# Antibody Fv design against an actinomycete LuxR-family regulatory protein

Target sequence: MLTTRELRIAELAARGLSNQEIGERLGLPSRTVGACLYRIFSRLGVTARAQLGEALKEHVAPAPAACVV

Starting Fv: VH: EVQLVQSGGGLVKPGGSLRLSCAASGITVSDNIMSWVRQAPGKGLEWVSVILQNGNTNYADSVKGRFTISRDNSKNTLYLQMNSLRAEDTAVYYCARIDPGYSDSSLTAYWGQGTLVTVSS VL: DIQMTQSPSSLSASVGDRVTITCRASQSVEDQLNWYQQKPGKAPKLLIYAADRLQSGVPSRFSGSGSETEFTLTISSLHPDDFATYYCQQPYGGIMGTFGQGTKVEIK

Folding the sequences together gives this model.
């Protein structure tokens, strides 16, 4: 199961954003993004960025209960 | 000090099997991404297989269904079981550690000494 | 897959020469580019990571430069110990990141 931050990094990488572009959006150093992607690969059971898009479709859990404030 | 000490290579006929071993010290194999990389005589480096910290594996297409990467955590040892060997599998096989991803050091700074596998009738 | 192409495939040089090897990626790998040295019968040894960072214990005559799709390994003054084959490798695309085909540096 990916954390919220990990899921966001994986989604952006699956869209083709670079580590630097992801880092700029999320306020993270690009090297930190790269390290997170290796952890994400391990959790999704994939070994390459090109595999992220398909893996995320299979990983997506049912929508969480609506957050009503 | 990290050391990866390999054994298990040799000469085998096509269709045969071998198991390669890579005994680690200075790191715990289950805490790392571990891999096998091979080099055919006079050729470049080619990834063979990887085992992730959680035990998930992946393989080069050329070896899928024939090779199995595994580890024995009690012996801190990585294995490559090679079945249905073909002449094109002839190579020096290296085990290597892939860093977990946020170090300024290399992703693959630690390599075993290499083990020759020759597949020939 | 990201293809890595080195040039030249081989070169001959003398001790003291400046040697330059290039590596081109088929798509951007940012600064994620490693250089390895390999001598006959030995495992590859990491020299440079992140395009331009020297691995601990590597002599300062080795340097790396480049980004995105074009990278260079430079040996400022060749030593007898530097006759070897050099490989670039990208860890950007994934865990099993591709290697270049190698550049053999031979004594002239």
């Amino acid at each position: 199961m990916l954390t919220t931050r990990e899921l966001r990094i994986a989604e952006l990488a699956a869209r083709g954003l670079s580590n630097q572009e992801i880092g700029e959006r999320l306020g993270l150093p690009s090297r930190t993004v790269g390290a997170c992607l290796y952890r994400i690969f391990s959790r999704l059971g994939v070994t390459a960025r090109a595999q992220l898009g398909e893996a995320l479709k299979e990983h997506v859990a049912p929508a969480p209960a609506a957050c009503v404030v | 000090e990290v050391q990866l000490v390999q054994s298990g290579g040799g000469l085998v006929k096509p269709g045969g099997s071998l198991r390669l071993s890579c005994a680690a010290s200075g790191i715990t194999v289950s805490d790392n991404i571990m891999s096998w990389v091979r080099q055919a005589p006079g050729k470049g480096l080619e990834w063979v297989s990887v085992i992730l910290q959680n035990g998930n594996t992946n393989y080069a297409d050329s070896v899928k269904g024939r090779f199995t990467i595994s580890r024995d955590n009690s012996k801190n040892t990585l294995y490559l079981q090679m079945n249905s060997l073909r002449a094109e599998d002839t190579a020096v096989y290296y085990c290597a550690r892939i860093d977990p991803g946020y170090s300024d050091s290399s992703l693959t700074a630690y390599w075993g000494q290499g083990t020759l596998v020759t597949v020939s009738s | 897959d990201i293809q890595m192409t080195q040039s030249p495939s081989s070169l001959s040089a003398s001790v003291g020469d400046r040697v330059t090897i290039t590596c081109r990626a088929s798509q951007s790998v940012e600064d994620q580019l490693n250089w390895y040295q390999q001598k006959p019968g030995k495992a590859p040894k990491l020299l440079i990571y992140a395009a331009d960072r020297l691995q601990s214990g590597v002599p300062s005559r080795f340097s790396g430069s480049g980004s995105e799709t074009e990278f260079t390994l430079t040996i400022s003054s060749l030593h007898p110990d530097d006759f070897a084959t050099y490989y670039c490798q990208q860890p950007y695309g994934g865990i099993m990141g591709t290697f270049g085909q190698g550049t053999k540096v031979e004594i002239k």

## The site

The target is a LuxR-family regulatory protein from Actinomycetes, or possibly one domain of it. The site includes helical residues such as N19, R31, Y38, F41, S42 and R49, along with the loop from G45 to A48. In the starting design, heavy-chain CDR2 lies against target S42, G45 and T47. Light-chain CDR3 meets target Y38, F41, T47 and R49, and light-chain CDR1 reaches target N19 and R31.

All structures and binding effects here are computed predictions, and none is an experimental measurement. Antibody residues are numbered sequentially along each chain. Each variant is compared with the parent, meaning the best design up to that point.

## Target R31 and the surrounding CDRs

Light-chain D31→Y is predicted to destabilize the complex. The aspartate forms a salt bridge with target R31, whereas the tyrosine only packs against it. Light-chain Q32 gains a hydrogen bond to target N19 and heavy-chain V50 meets target T47, but in this parent the gains apparently do not repay the lost charge pair.

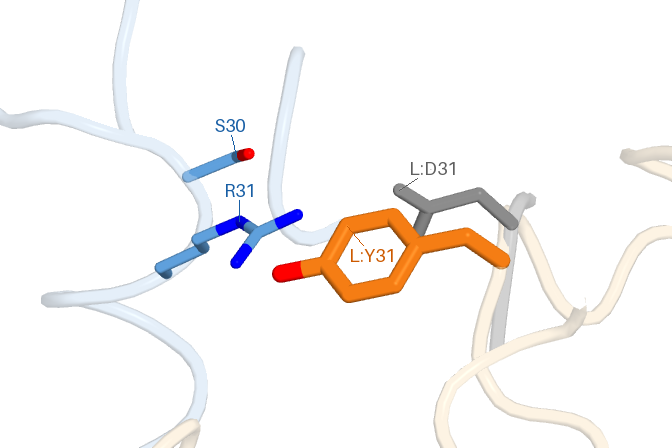
Light-chain D31→Y beside target S30 and R31, with the old side chain in gray, the new one in orange and target residues in blue. These views use one predicted model apiece and draw its polar contacts as dashes; some don't hold up in repeat predictions, and the text doesn't count them.

With heavy-chain Q53→K/N58→F and light-chain D31→E/Y92→L, predicted affinity falls sharply. In the parent, heavy-chain Q53 and N58 and light-chain Y92 hydrogen-bond to target S42, T47 and R49, respectively. Phenylalanine and leucine side chains cannot form such bonds, which may contribute. However, the variant cannot be placed reliably on the target, and no single edit can be blamed.

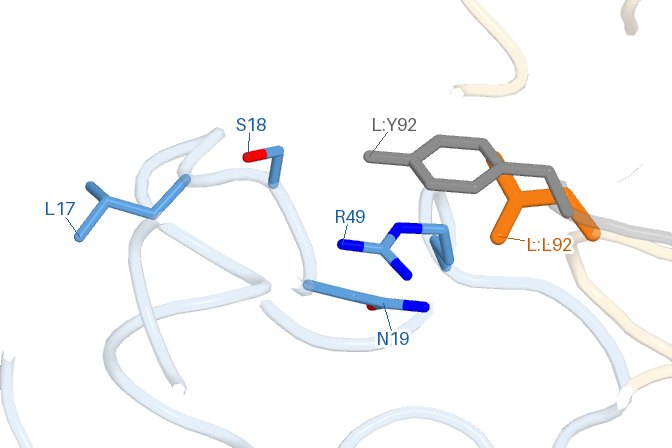
Light-chain Y92→L, laid onto the parent's pose, with target L17, S18, N19 and R49.

Predicted affinity falls for heavy-chain I98→P/D99→N with light-chain D31→Y/G94→A. The heavy-chain positions have little or no target contact in the parent, while the backbone of light-chain G94 hydrogen-bonds to target Y38. Adding proline and removing glycine could both restrict loop shape, but the variant's binding geometry is too uncertain to tell.

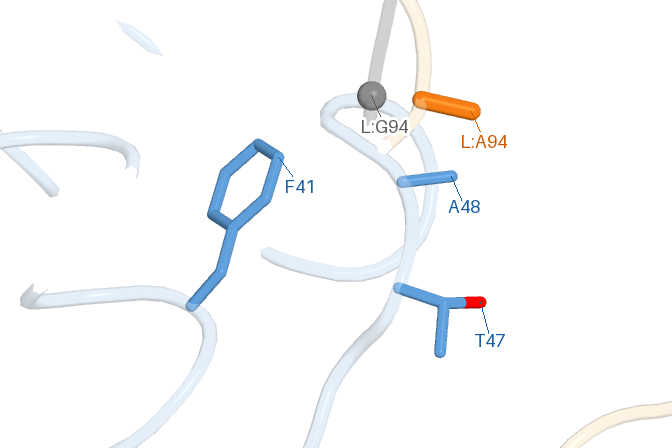
Light-chain G94→A with target F41, T47 and A48.

## Light-chain CDR3 and CDR1

Light-chain G93→T is predicted to stabilize the complex, and this variant becomes the parent. Both residues form the same backbone-to-backbone hydrogen bond with target R49. Heavy-chain V50 and L52 gain packing on target T47 and V46, respectively, while heavy-chain N54 loses its bond to the target S42 backbone. The branched threonine may steady the loop in a suitable shape.

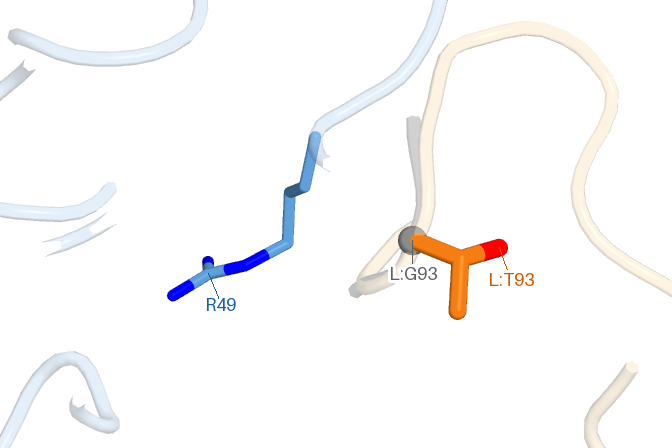
Light-chain G93→T with target R49.

Light-chain P91→T lowers predicted affinity. The proline's backbone hydrogen-bonds to target Y38, but the threonine keeps no stable contact. Light-chain G94 also loses its bond to that tyrosine, and light-chain R53 stops packing on target R31. In these surroundings, the proline ring may help hold CDR3 in place.

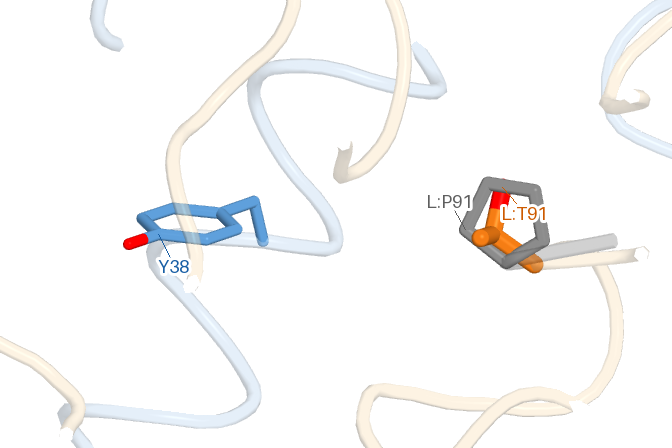
Light-chain P91→T with target Y38.

On the parent carrying light-chain T93, light-chain D31→Y is predicted to destabilize the complex. Here the aspartate only grazes target R31. The tyrosine packs on target S30 and R31 and hydrogen-bonds to the S30 backbone, and light-chain Q32 gains its bond to target N19. Light-chain G94 loses its bond to target Y38, so the better local fit may come at a cost to CDR3.

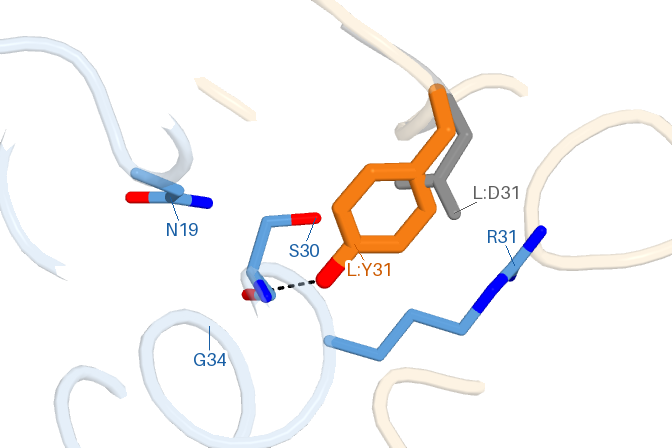
Light-chain D31→Y with target N19, S30, R31 and G34.

Heavy-chain N56→D/D104→T with light-chain E30→M/R53→G brings a large fall in predicted affinity and no dependable pose. In the parent, heavy-chain N56 hydrogen-bonds to the target G45 backbone, and light-chain E30 to the backbone of target N19 and Q20. Aspartate lacks asparagine's hydrogen-bond donor, and methionine is a poor acceptor. These losses could outweigh any relief from removing the positive light-chain R53 next to target R31.

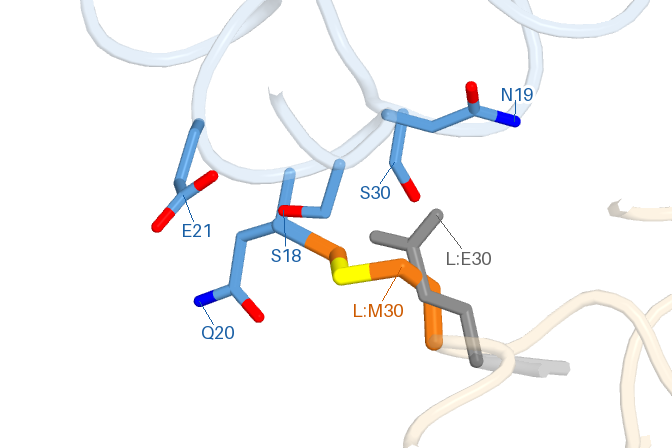
Light-chain E30→M with target S18, N19, Q20, E21 and S30.

## The CDR3 loops at target Y38 and T47

Heavy-chain Y102→L with light-chain G94→F/I95→R/M96→Q is predicted to destabilize the complex greatly. Heavy-chain Y102 and light-chain M96 are marginal contacts in the parent. Light-chain I95, however, packs on target Y38, F41 and T47 and pairs its backbone with that of T47. A charge in this largely nonpolar patch, with a bulky ring next door, plausibly disrupts the fit, although the variant's position is unresolved.

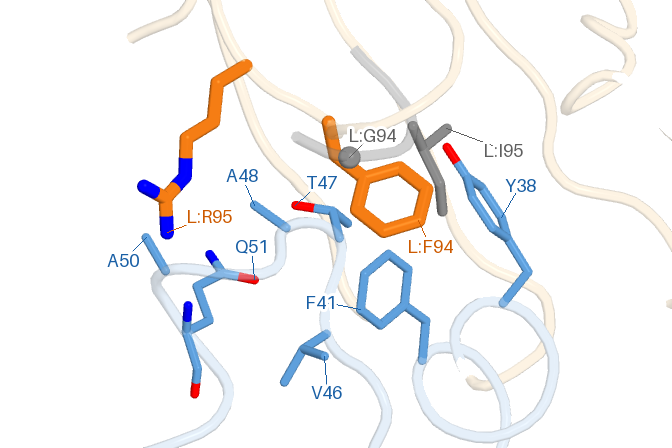
Light-chain G94→F/I95→R, laid onto the parent's pose, with target Y38, F41, V46, T47, A48, A50 and Q51.

Predicted affinity rises with heavy-chain P100→T/S106→A/T108→L and light-chain P91→T, and all four edits pass into the new parent. Heavy-chain T100 keeps the proline's packing on target Y38, A106 adds packing there, and L108, like the threonine before it, has no stable target contact. Light-chain T91 retains the backbone bond to target Y38 and adds a side-chain hydrogen bond. Light-chain Q32 now bonds to that tyrosine too, and the light-chain A50 backbone bonds to target R31.

In exchange, light-chain G94 loses its bond to target Y38, and heavy-chain V50 and N58 stop packing on target T47. The credit belongs to the combination. Since light-chain P91→T was unfavorable alone, the heavy-chain edits may give its hydroxyl a suitable setting.

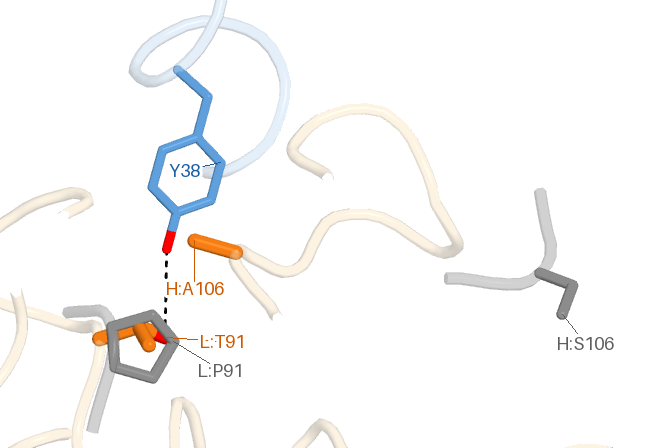
Light-chain P91→T and heavy-chain S106→A with target Y38.

For heavy-chain L52→W/N58→I with light-chain Y92→F/G94→S, predicted affinity falls steeply. In the parent, heavy-chain L52 packs along target G45, V46 and T47, where tryptophan may be too large. The edits also remove the polar groups with which heavy-chain N58 and light-chain Y92 bond to target T47 and R49. With no trustworthy pose, these explanations remain tentative.

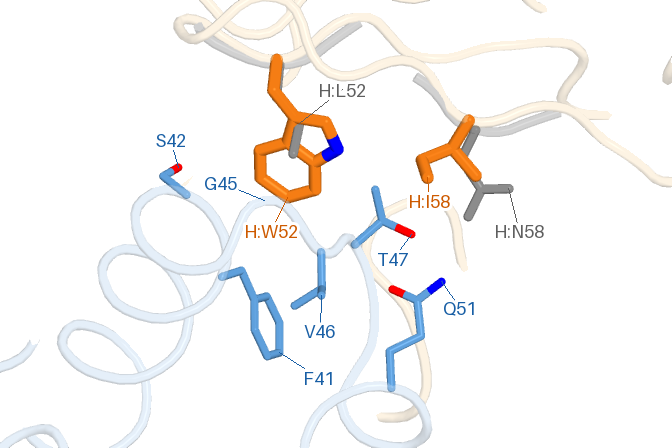
Heavy-chain L52→W/N58→I, laid onto the parent's pose, with target F41, S42, G45, V46, T47 and Q51.

Heavy-chain D104→M leaves predicted affinity about the same, so the parent is retained. The aspartate packs on target R31, and the longer methionine also reaches target T32 and A35. The extra packing may simply offset the loss of a negative charge near the arginine.

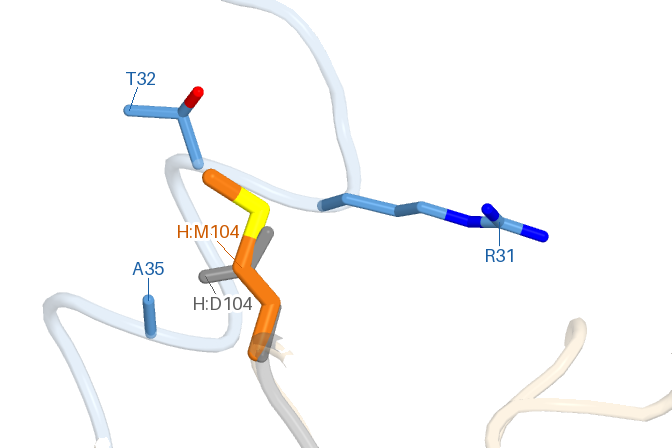
Heavy-chain D104→M with target R31, T32 and A35.

Heavy-chain S105→Y is predicted to destabilize the complex. The serine just brushes target Y38, and the tyrosine finds no lasting contact. Light-chain Q32 gains a bond to target N19, but light-chain T91 loses its side-chain bond to target Y38 and light-chain A50 loses its bond to target R31. The large ring probably disturbs its neighbors.

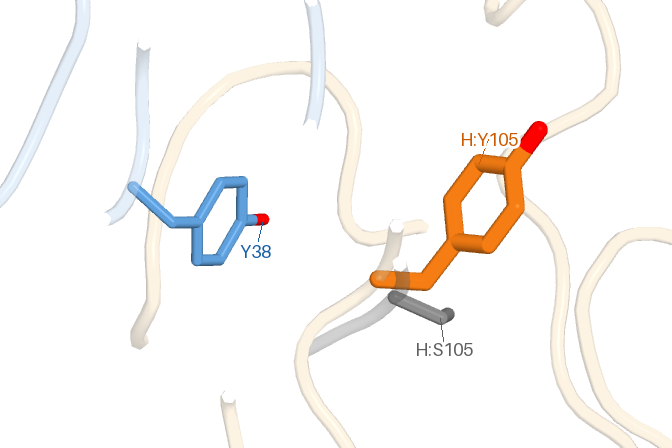
Heavy-chain S105→Y with target Y38.

## Along the target helix from R31 to S42

On the parent with both CDR3 loops edited, light-chain D31→Y is predicted to stabilize the complex, and it is carried forward. The tyrosine packs on target R31, giving up the aspartate's salt bridge, and light-chain A50 loses its bond to that arginine. Light-chain Q32 gains a hydrogen bond to target N19, and the light-chain Y92 backbone gains one to target R49.

The light-chain Q32 bond also appeared when this edit was unfavorable, so it cannot explain the reversal by itself. The remodeled loops around target Y38 may accommodate the new ring better, though the contacts do not settle the cause.

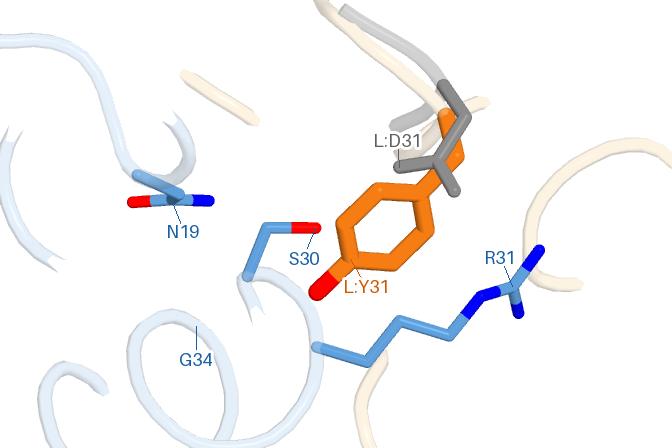
Light-chain D31→Y with target N19, S30, R31 and G34.

Predicted affinity is essentially unchanged by heavy-chain I33→T, which is not kept. The isoleucine makes only a glancing contact with target S42, and the smaller threonine has no consistent contact. This position seems to contribute little in the current parent.

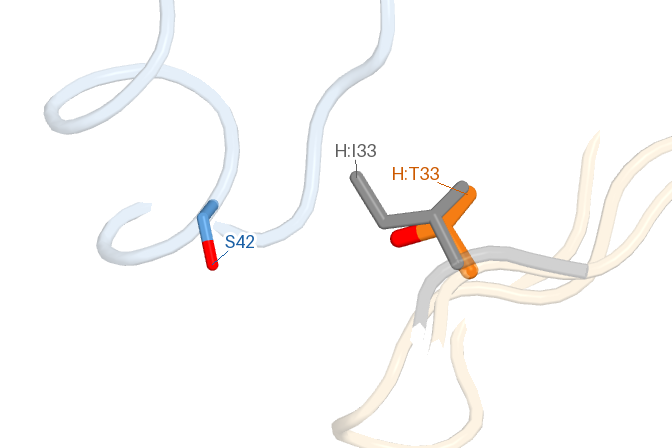
Heavy-chain I33→T with target S42.

Heavy-chain A106→V makes no appreciable difference to predicted affinity, and alanine stays. Both side chains pack on target Y38, but with valine present, heavy-chain T100 no longer does. The extra bulk appears to trade one contact for another.

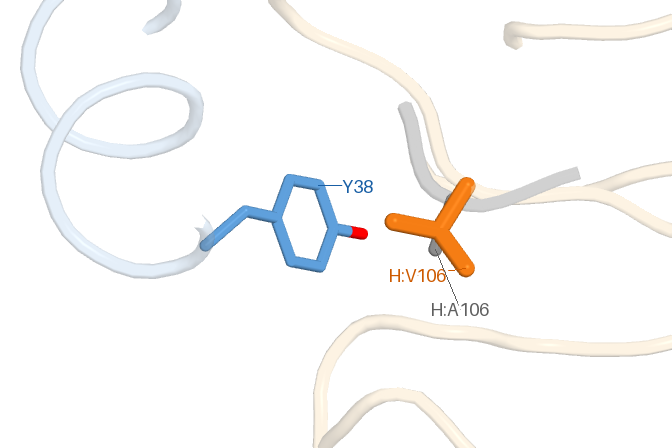
Heavy-chain A106→V with target Y38.

With light-chain A50→D, predicted affinity falls, and the parent stands. Like the alanine, the aspartate hardly reaches target R31, and it forms no salt bridge. Light-chain Q32 and T91 lose their side-chain hydrogen bonds to target Y38. Restored contacts from heavy-chain N58 to target T47 and from light-chain G94 to target Y38 apparently do not compensate.

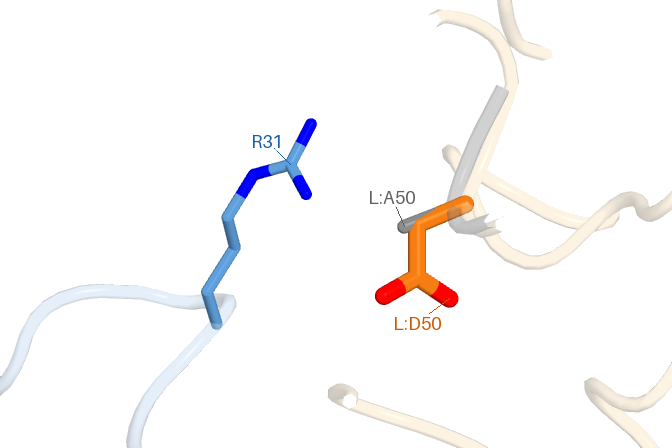
Light-chain A50→D with target R31.

## The whole interface

The best design carries heavy-chain P100→T/S106→A/T108→L and light-chain D31→Y/P91→T/G93→T. Its predicted affinity is far higher than that of the starting design, and its interface is modeled with confidence.

Final Fv: VH: EVQLVQSGGGLVKPGGSLRLSCAASGITVSDNIMSWVRQAPGKGLEWVSVILQNGNTNYADSVKGRFTISRDNSKNTLYLQMNSLRAEDTAVYYCARIDTGYSDSALLAYWGQGTLVTVSS VL: DIQMTQSPSSLSASVGDRVTITCRASQSVEYQLNWYQQKPGKAPKLLIYAADRLQSGVPSRFSGSGSETEFTLTISSLHPDDFATYYCQQTYTGIMGTFGQGTKVEIK

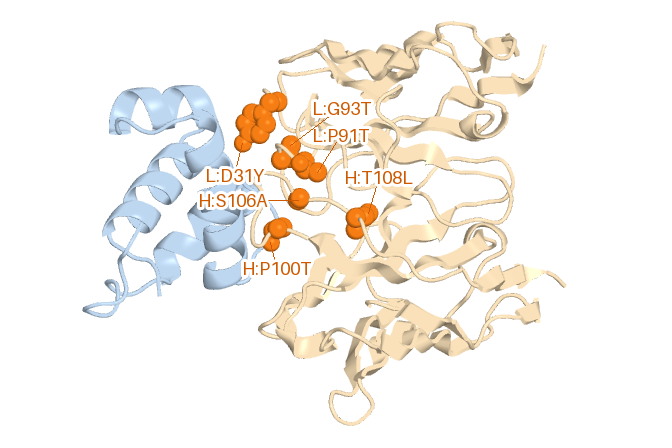
The final complex, with the target in pale blue, the binder in pale orange and side chains that differ from the start as orange spheres.

## What the target asks of a binder

The predictions favor surrounding target Y38 with compact side chains and hydrogen-bond partners. Heavy-chain T100 and A106 and light-chain I95 supply the packing, while light-chain Q32 and T91 supply the bonds. Light-chain T91 is favored only in company with the heavy-chain CDR3 edits.

Along target G45 to R49, the favored design pairs backbone with backbone through light-chain T93 and I95, with aromatic packing from light-chain Y92 and aliphatic packing from heavy-chain L52. The amides of heavy-chain Q53, N56 and N58 bond to target S42, G45 and T47, and light-chain E30 bonds to target N19 and Q20. Support for most of these positions is indirect, since they were changed only in groups.

Target R31 forms salt bridges with heavy-chain D104 and light-chain D52 in the final model, although methionine does about as well at heavy-chain 104. Tyrosine at light-chain 31 is favored only once the CDR3 loops are remodeled.

The predictions argue against a large ring at heavy-chain 105, an acid at light-chain 50, and combinations that strip polar contacts or put bulk and charge at light-chain 94 and 95. They also caution against judging an edit by its own contacts, because neighboring contacts shift and the same edit can fare differently in a different parent.